Target, a DUF2272 domain-containing protein from an unclassified Bradyrhizobium (possibly a single domain of it): MAGPTLFKTQFVQLARQESEALSGRCRGDQELEIRIESYGRSIGITDIASFQQHYSAVFISWCMRTAGASEAEFPTALSHSKYAQFAVQNADAEQGAFQARRIEAYAPQLGDILHVNRNNGKVTFDRILAGSYFSESGIVIDIVPRKALIVMGNQEPCGNVGTEELALADSGLLIQRGRNPLIAVIEVLK

Starting design, a 64-residue minibinder: MEVKVRIKIKGKMQKVVLKVKEGKLVITIGDEEPREMKIPLKPDEEEDEIMEKMFDVLDELLKQ

The two are predicted to dock like this:
Amino acid sequence: MAGPTLFKTQFVQLARQESEALSGRCRGDQELEIRIESYGRSIGITDIASFQQHYSAVFISWCMRTAGASEAEFPTALSHSKYAQFAVQNADAEQGAFQARRIEAYAPQLGDILHVNRNNGKVTFDRILAGSYFSESGIVIDIVPRKALIVMGNQEPCGNVGTEELALADSGLLIQRGRNPLIAVIEVLK
Amino acid sequence: MEVKVRIKIKGKMQKVVLKVKEGKLVITIGDEEPREMKIPLKPDEEEDEIMEKMFDVLDELLKQ
């Protein structure tokens, strides 16, 4: 099996590096606030104090841009649901570098994006195109037996960039969870 | 509830304020007069849901 692409290698490494630098830093910390402002600048936003609780989609967008994805390939967004909708449309059209997959039909790979509910949301894959919704996403940076490790921005309780573990079945498929159910894997084909 | 940011609109950085006033989403861009958005808000809508609607507006502005 061929190794990951240059894009995926860089995308994963960016996410890992940010998590390693920022997992111990809460909102209000000078280093974290500088990084959040840099993420915003990459997509045309500054003075983002009102994003204090909601910067994680901007973080994903920054990783994509920095690793080399163009706006056409991955439209930047303030909401995770916007690019998830784009990824579903890509999958329906069988085109594009980012395509949404049902978690029961596709085992996540390094550099894919895990799209999940947050704050007791109950959105399902079939509801992604129905409208905007509050959600969260993380970048798969490691896969080991029974676990995938993802990096997310704006983690509870203090808003850091850090990691979360998700359970995998022996098949490599994600095991669904009761609270904040998993919505989709966005397959990165770049 | 209020969001203040500077965003690039048609190549120029603009100050944008979004807030909820009398059950309506109101936007102010730069020095222009505030205007009501035609985006419905439920009386009991959670803050996260309102934030997503505000983000939708900002995402549309960024595309300009």
């Amino acid at each position: 099996m061929a190794g990951p692409t240059l894009f995926k290698t860089q995308f994963v490494q960016l996410a890992r590096q940010e998590s390693e630098a920022l997992s111990g830093r809460c909102r209000g910390d000078q280093e974290l606030e500088i990084r959040i402002e840099s993420y915003g600048r990459s997509i045309g936003i500054t003075d983002i104090a009102s994003f204090q609780q909601h910067y994680s989609a901007v973080f994903i967008s920054w990783c994509m841009r920095t690793a080399g994805a163009s706006e056409a390939e991955f439209p930047t967004a303030l909401s995770h649901s916007k690019y998830a909708q784009f990824a579903v449309q890509n999958a329906d059209a069988e085109q594009g570098a980012f395509q949404a997959r049902r978690i029961e039909a596709y085992a996540p790979q390094l550099g894919d994006i895990l799209h999940v509910n947050r704050n007791n949301g109950k959105v399902t894959f079939d509801r992604i195109l129905a409208g905007s919704y509050f959600s969260e996403s993380g970048i798969v940076i490691d896969i080991v037996p029974r676990k995938a490790l993802i990096v997310m921005g704006n983690q509870e309780p203090c808003g850091n960039v850090g990691t979360e573990e998700l359970a995998l079945a022996d098949s490599g498929l994600l095991i669904q969870r009761g609270r904040n159910p998993l919505i989709a894997v966005i397959e990165v084909l770049k | 509830m209020e969001v203040k940011v500077r965003i690039k609109i048609k190549g120029k950085m603009q100050k944008v304020v979004l807030k909820v006033k009398e059950g309506k989403l109101v936007i102010t861009i730069g020095d222009e007069e505030p205007r009501e958005m035609k985006i419905p808000l439920k009386p009991d809508e959670e803050e996260d849901e309102i934030m997503e609607k505000m983000f939708d507006v900002l995402d549309e502005l960024l595309k300009q």

The binder's first strand paired with the backbone of a target loop at G44 and T46. Its helix lay across a hydrophobic patch formed by target I45, F51 and L78, with H54, S79, K82, N119 and S132 to F134 offering further contacts. All structures and outcomes described here were predicted by computation, and none was tested in the laboratory.

## Candidate 1: R6Y and M13R

Binder R6 made a backbone hydrogen bond with target T46 and a salt bridge with D47, while M13, on the second strand, grazed target G44 and T46. The pair gave a predicted loss. Y6 kept the backbone pairing but not the salt bridge, and R13 found no lasting contact. Either mutation could have been responsible.

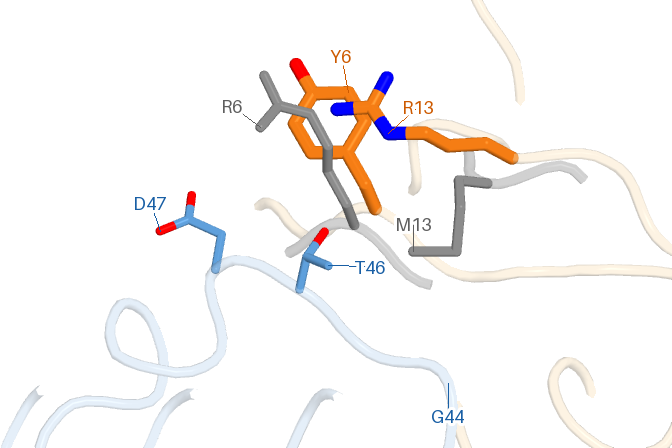
R6Y and M13R beside target G44, T46 and D47, with old side chains gray, new ones orange and target residues blue. Each close-up shows one of several predicted models, with close polar atoms joined by dashes; a bond that most other predictions lack is treated as absent in the text.

## Candidate 2: K63M

Binder K63 sat close to target K82, another positive charge. Methionine was disfavored by the calculation. It removed the like-charge pairing and only brushed target P75, leaving the loss unexplained by the contacts.

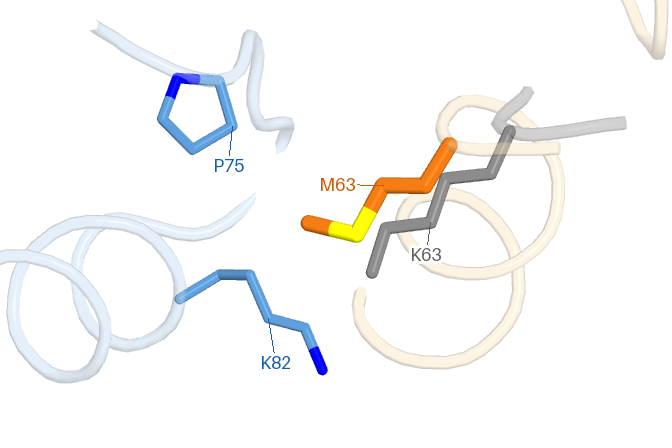
K63M near target P75 and K82.

## Candidate 3: D48F and M51W

On the binder helix, D48 hydrogen-bonded to target N119 and touched F134, while M51 rested against target H54. Together the mutations were predicted to be tolerated, without clear benefit, and neither was kept. F48 still touched target F134 but lacked the hydrogen bond, and W51 contacted H54. Binder V5 gained target I45, while binder E52 lost F134.

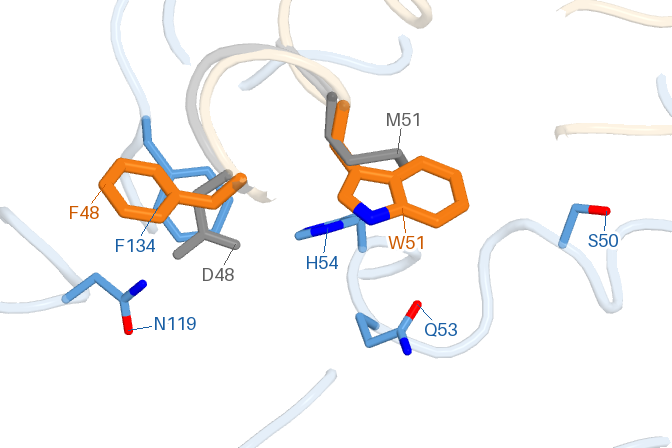
D48F and M51W with target H54, N119 and F134.

## Candidate 4: D59M and K63M

Binder D59 lay against target A77 and L78 and hydrogen-bonded to the L78 backbone; K63 neighbored target K82. The predicted loss was large, and the binder could no longer be placed reliably. Methionine cannot reproduce the carboxylate's hydrogen bond, which may have added to the cost already seen with K63M.

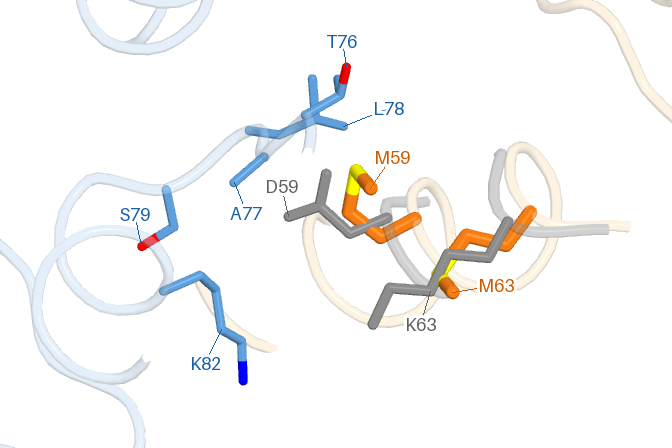
D59M and K63M near target A77, L78 and K82.

## Candidate 5: V5K

Binder V5, on the first strand, packed against target F51. Lysine was predicted to be severely damaging, and no dependable binding arrangement emerged. Burying a charge against the hydrophobic patch was probably too costly.

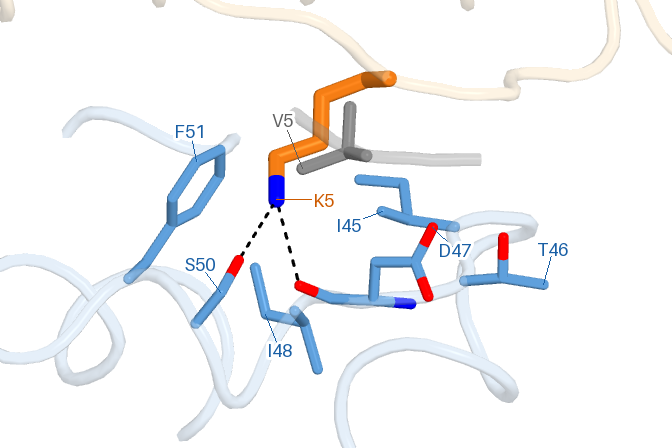
V5K beside target I45 and F51.

## Candidate 6: M51W

Binder M51, which touched target H54, was now mutated alone. The result was a predicted gain, and this became the best design so far. W51 packed against target F51, Q52 and H54 and hydrogen-bonded to H54. Binder V5, L58 and L62 gained contacts with target I45, F51 and L78, respectively, although L62 left I45. The broad indole ring probably filled the site better, and D48F appeared to have canceled this benefit in candidate 3.

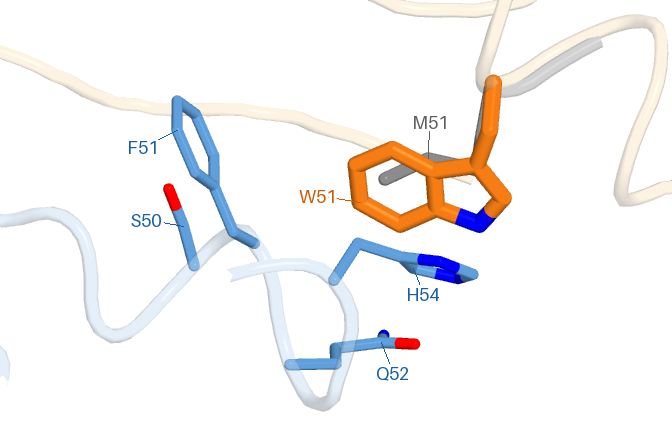
M51W with target F51, Q52 and H54.

## Candidate 7: R6M and W51A

In the best design so far, binder R6 paired with the target T46 backbone, and W51 covered target F51, Q52 and H54. These mutations were expected to reduce affinity sharply. M6 retained the pairing and packed against T46, but A51 made no persistent contact. Removing the indole was the likelier cause, though it was not tested separately.

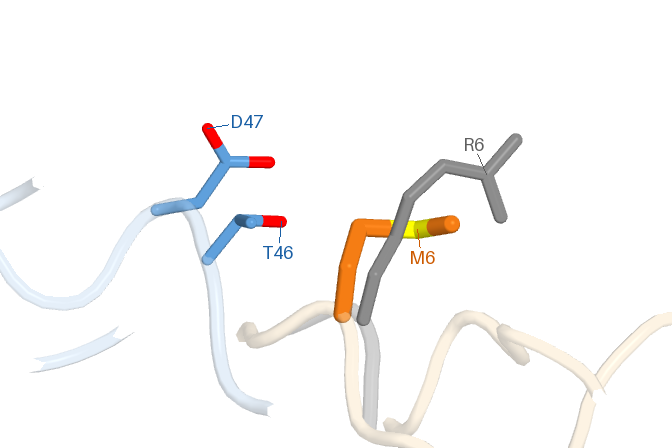
R6M near target T46 and D47.

## Candidate 8: L62Q

Binder L62, near the end of the helix, touched target G44 and L78. The calculation strongly disfavored glutamine. Q62 contacted target I45 instead, and binder K8 stopped packing against G44. A polar amide probably suited this nonpolar corner poorly.

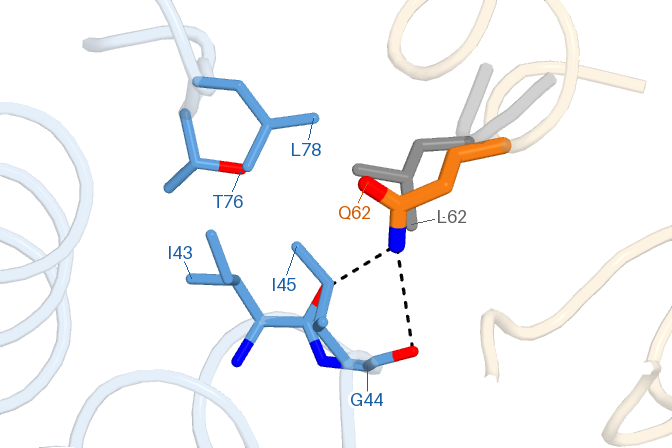
L62Q among target G44, I45 and L78.

## Candidate 9: K4L and K63W

Binder K4 hydrogen-bonded through its backbone to target S50, while K63 had no stable partner. The combination was expected to hurt. L4 kept its bond, and W63 packed against target P75 and K82 and hydrogen-bonded to the T76 backbone. However, binder V5 lost target I45, and L62 moved from G44 to I45. The new peripheral contacts may have come at the expense of central packing.

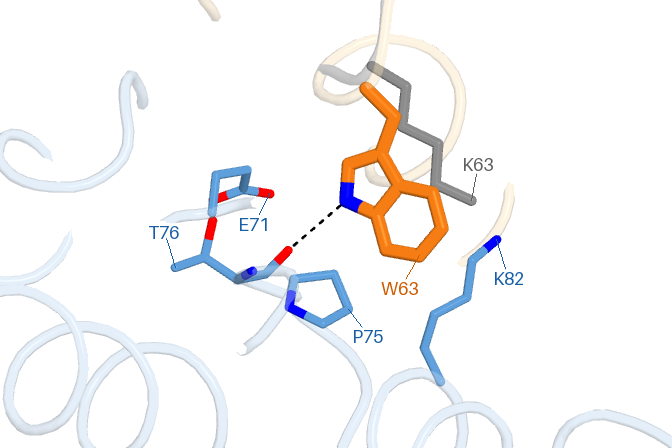
K63W near target P75, T76 and K82.

## Candidate 10: V3L and M13F

Binder V3 contacted target F51, and M13 lightly touched target G44 and T46. Enlarging both produced a predicted loss. L3 stayed on F51 and F13 packed against G44 and T46, but binder W51 lost target Q52. The extra bulk at either position may have shifted the binder.

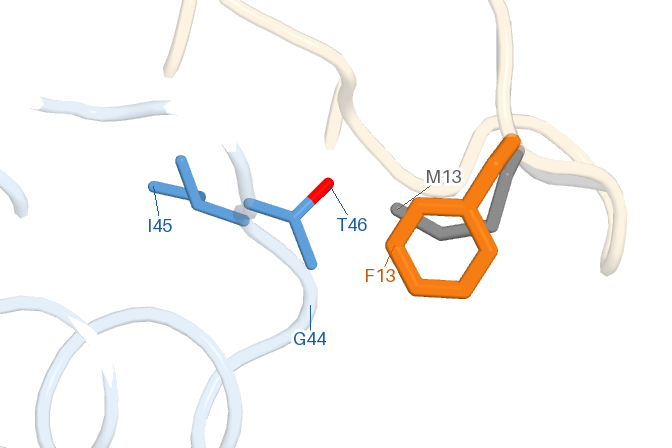
M13F beside target G44 and T46.

## Candidate 11: F55Y

Binder F55 sat mid-helix against target F51, H54 and L78. Adding a hydroxyl was predicted to be damaging. Y55 kept these contacts, reached target S79 and hydrogen-bonded to H54, but binder W51 lost its own bond to H54, and L62 lost target L78. Tyrosine may have competed with tryptophan for the histidine.

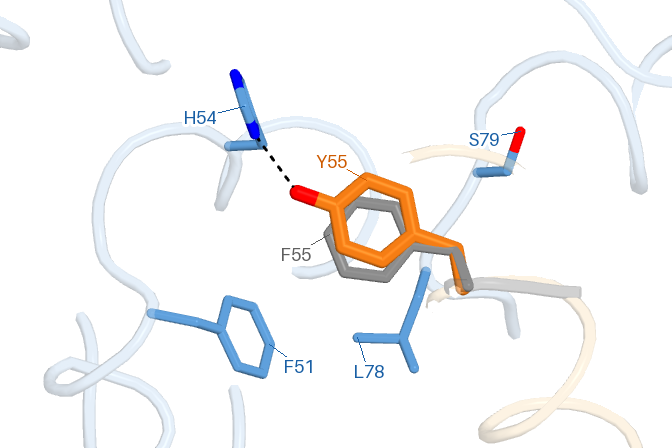
F55Y with target F51, H54, L78 and S79.

## Candidate 12: W51N and K63E

Binder W51 spanned target F51, Q52 and H54, whereas K63 lacked a consistent contact. A large predicted loss followed. N51 still touched and hydrogen-bonded to H54 but reached neither F51 nor Q52, and E63 formed a salt bridge with target K82. Although both positions changed, this suggested that a hydrogen bond could not replace the indole's packing.

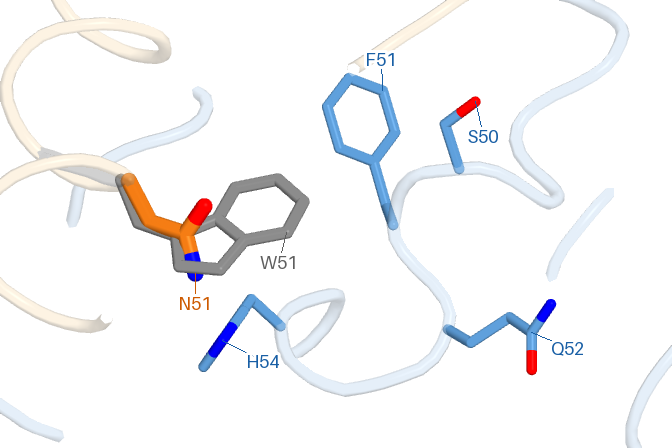
W51N near target F51, Q52 and H54.

## Candidate 13: E47R

Binder E47 made only glancing contact with target Q52. Reversing its charge was expected to reduce affinity. R47 found no regular partner, binder W51 lost both its Q52 contact and its bond to target H54, and binder L58 lost target F51. The harm was probably indirect, through disturbed packing along the helix.

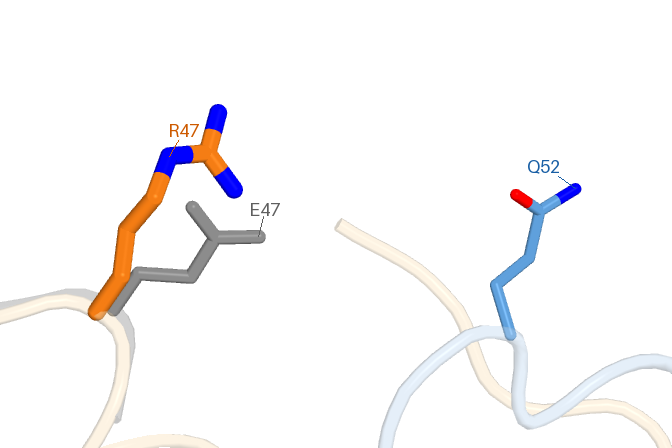
E47R beside target Q52.

## Candidate 14: M13A

Binder M13 skimmed target G44 and T46. Shortening it was disfavored by the calculation. A13 no longer held any target contact, suggesting that even methionine's light touch was useful, or that it supported the binder's own fold.

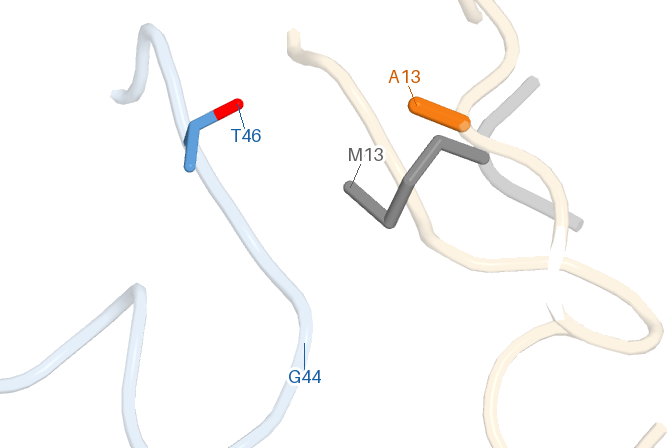
M13A near target G44 and T46.

## Candidate 15: E2Q and E60K

Binder E2 and E60 made marginal contacts with target S50 and K82, respectively. The pair was predicted to be advantageous, and both mutations were carried into the new best design so far. Q2 still only grazed S50, and K60 had no lasting partner, so the contacts did not explain the gain. The binder's reduced negative charge may have mattered, but neither mutation was tested alone.

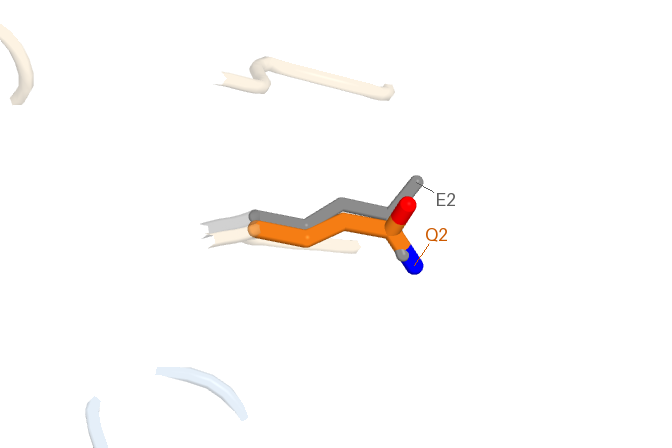
E2Q, with no target residue close enough to be drawn.

## Candidate 16: K4E and F55L

Binder K4 made its backbone bond to target S50, and F55 packed against target F51, H54 and L78. These mutations were expected to hurt badly. E4 preserved the bond, but L55 lost H54, and binder W51 lost target F51. Leucine probably underfilled the central pocket, although the charge reversal may also have contributed.

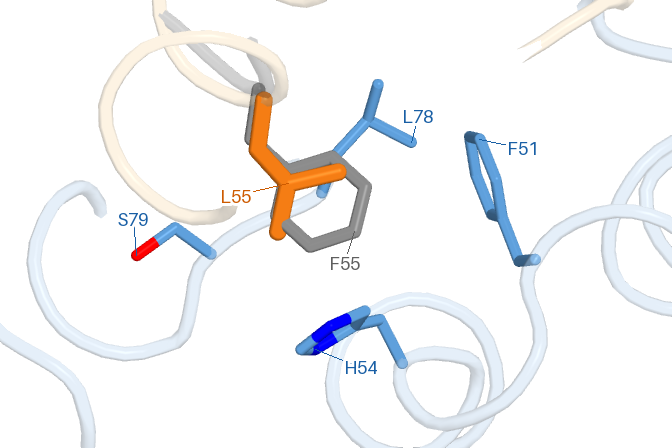
F55L among target F51, H54 and L78.

## What the target favors

Candidate 15, carrying E2Q, M51W and E60K, was the best design overall, with a confidently modelled interface and a large predicted gain over the start.

Final design: MQVKVRIKIKGKMQKVVLKVKEGKLVITIGDEEPREMKIPLKPDEEEDEIWEKMFDVLDKLLKQ

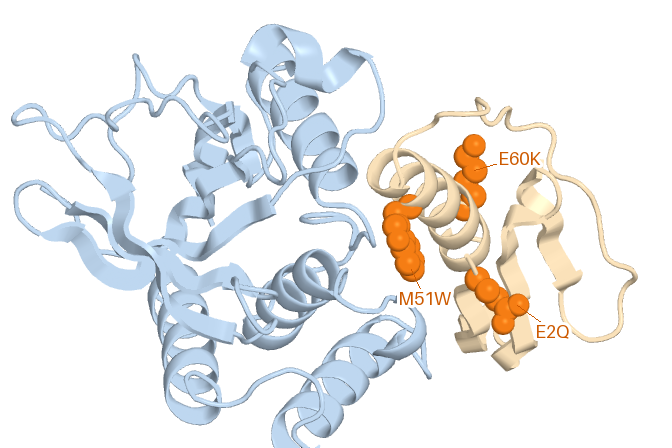
The final complex, with the target pale blue, the binder pale orange and the mutated side chains as orange spheres.

The predictions favored a binder strand paired with target G44 and T46, with nonpolar V3, V5 and I7 covering target I45 and F51. On the binder helix, they favored tryptophan at 51 and phenylalanine at 55 against target F51 and H54, followed by leucines at 58 and 62. Acidic binder residues bordered this core: D48 bonded to target N119, E52 to S79, D56 to K82 and S132, and D59 to the L78 backbone.

The calculations argued against lysine at binder position 5, glutamine at 62, tyrosine at 55, arginine at 47 and alanine at 13. Smaller side chains at 51 or 55 also fared poorly, though only in paired mutations, and no candidate replacing M13 or K63 improved. Above all, the predictions favored preserving the aromatic packing around target F51 and H54 over adding contacts at the rim.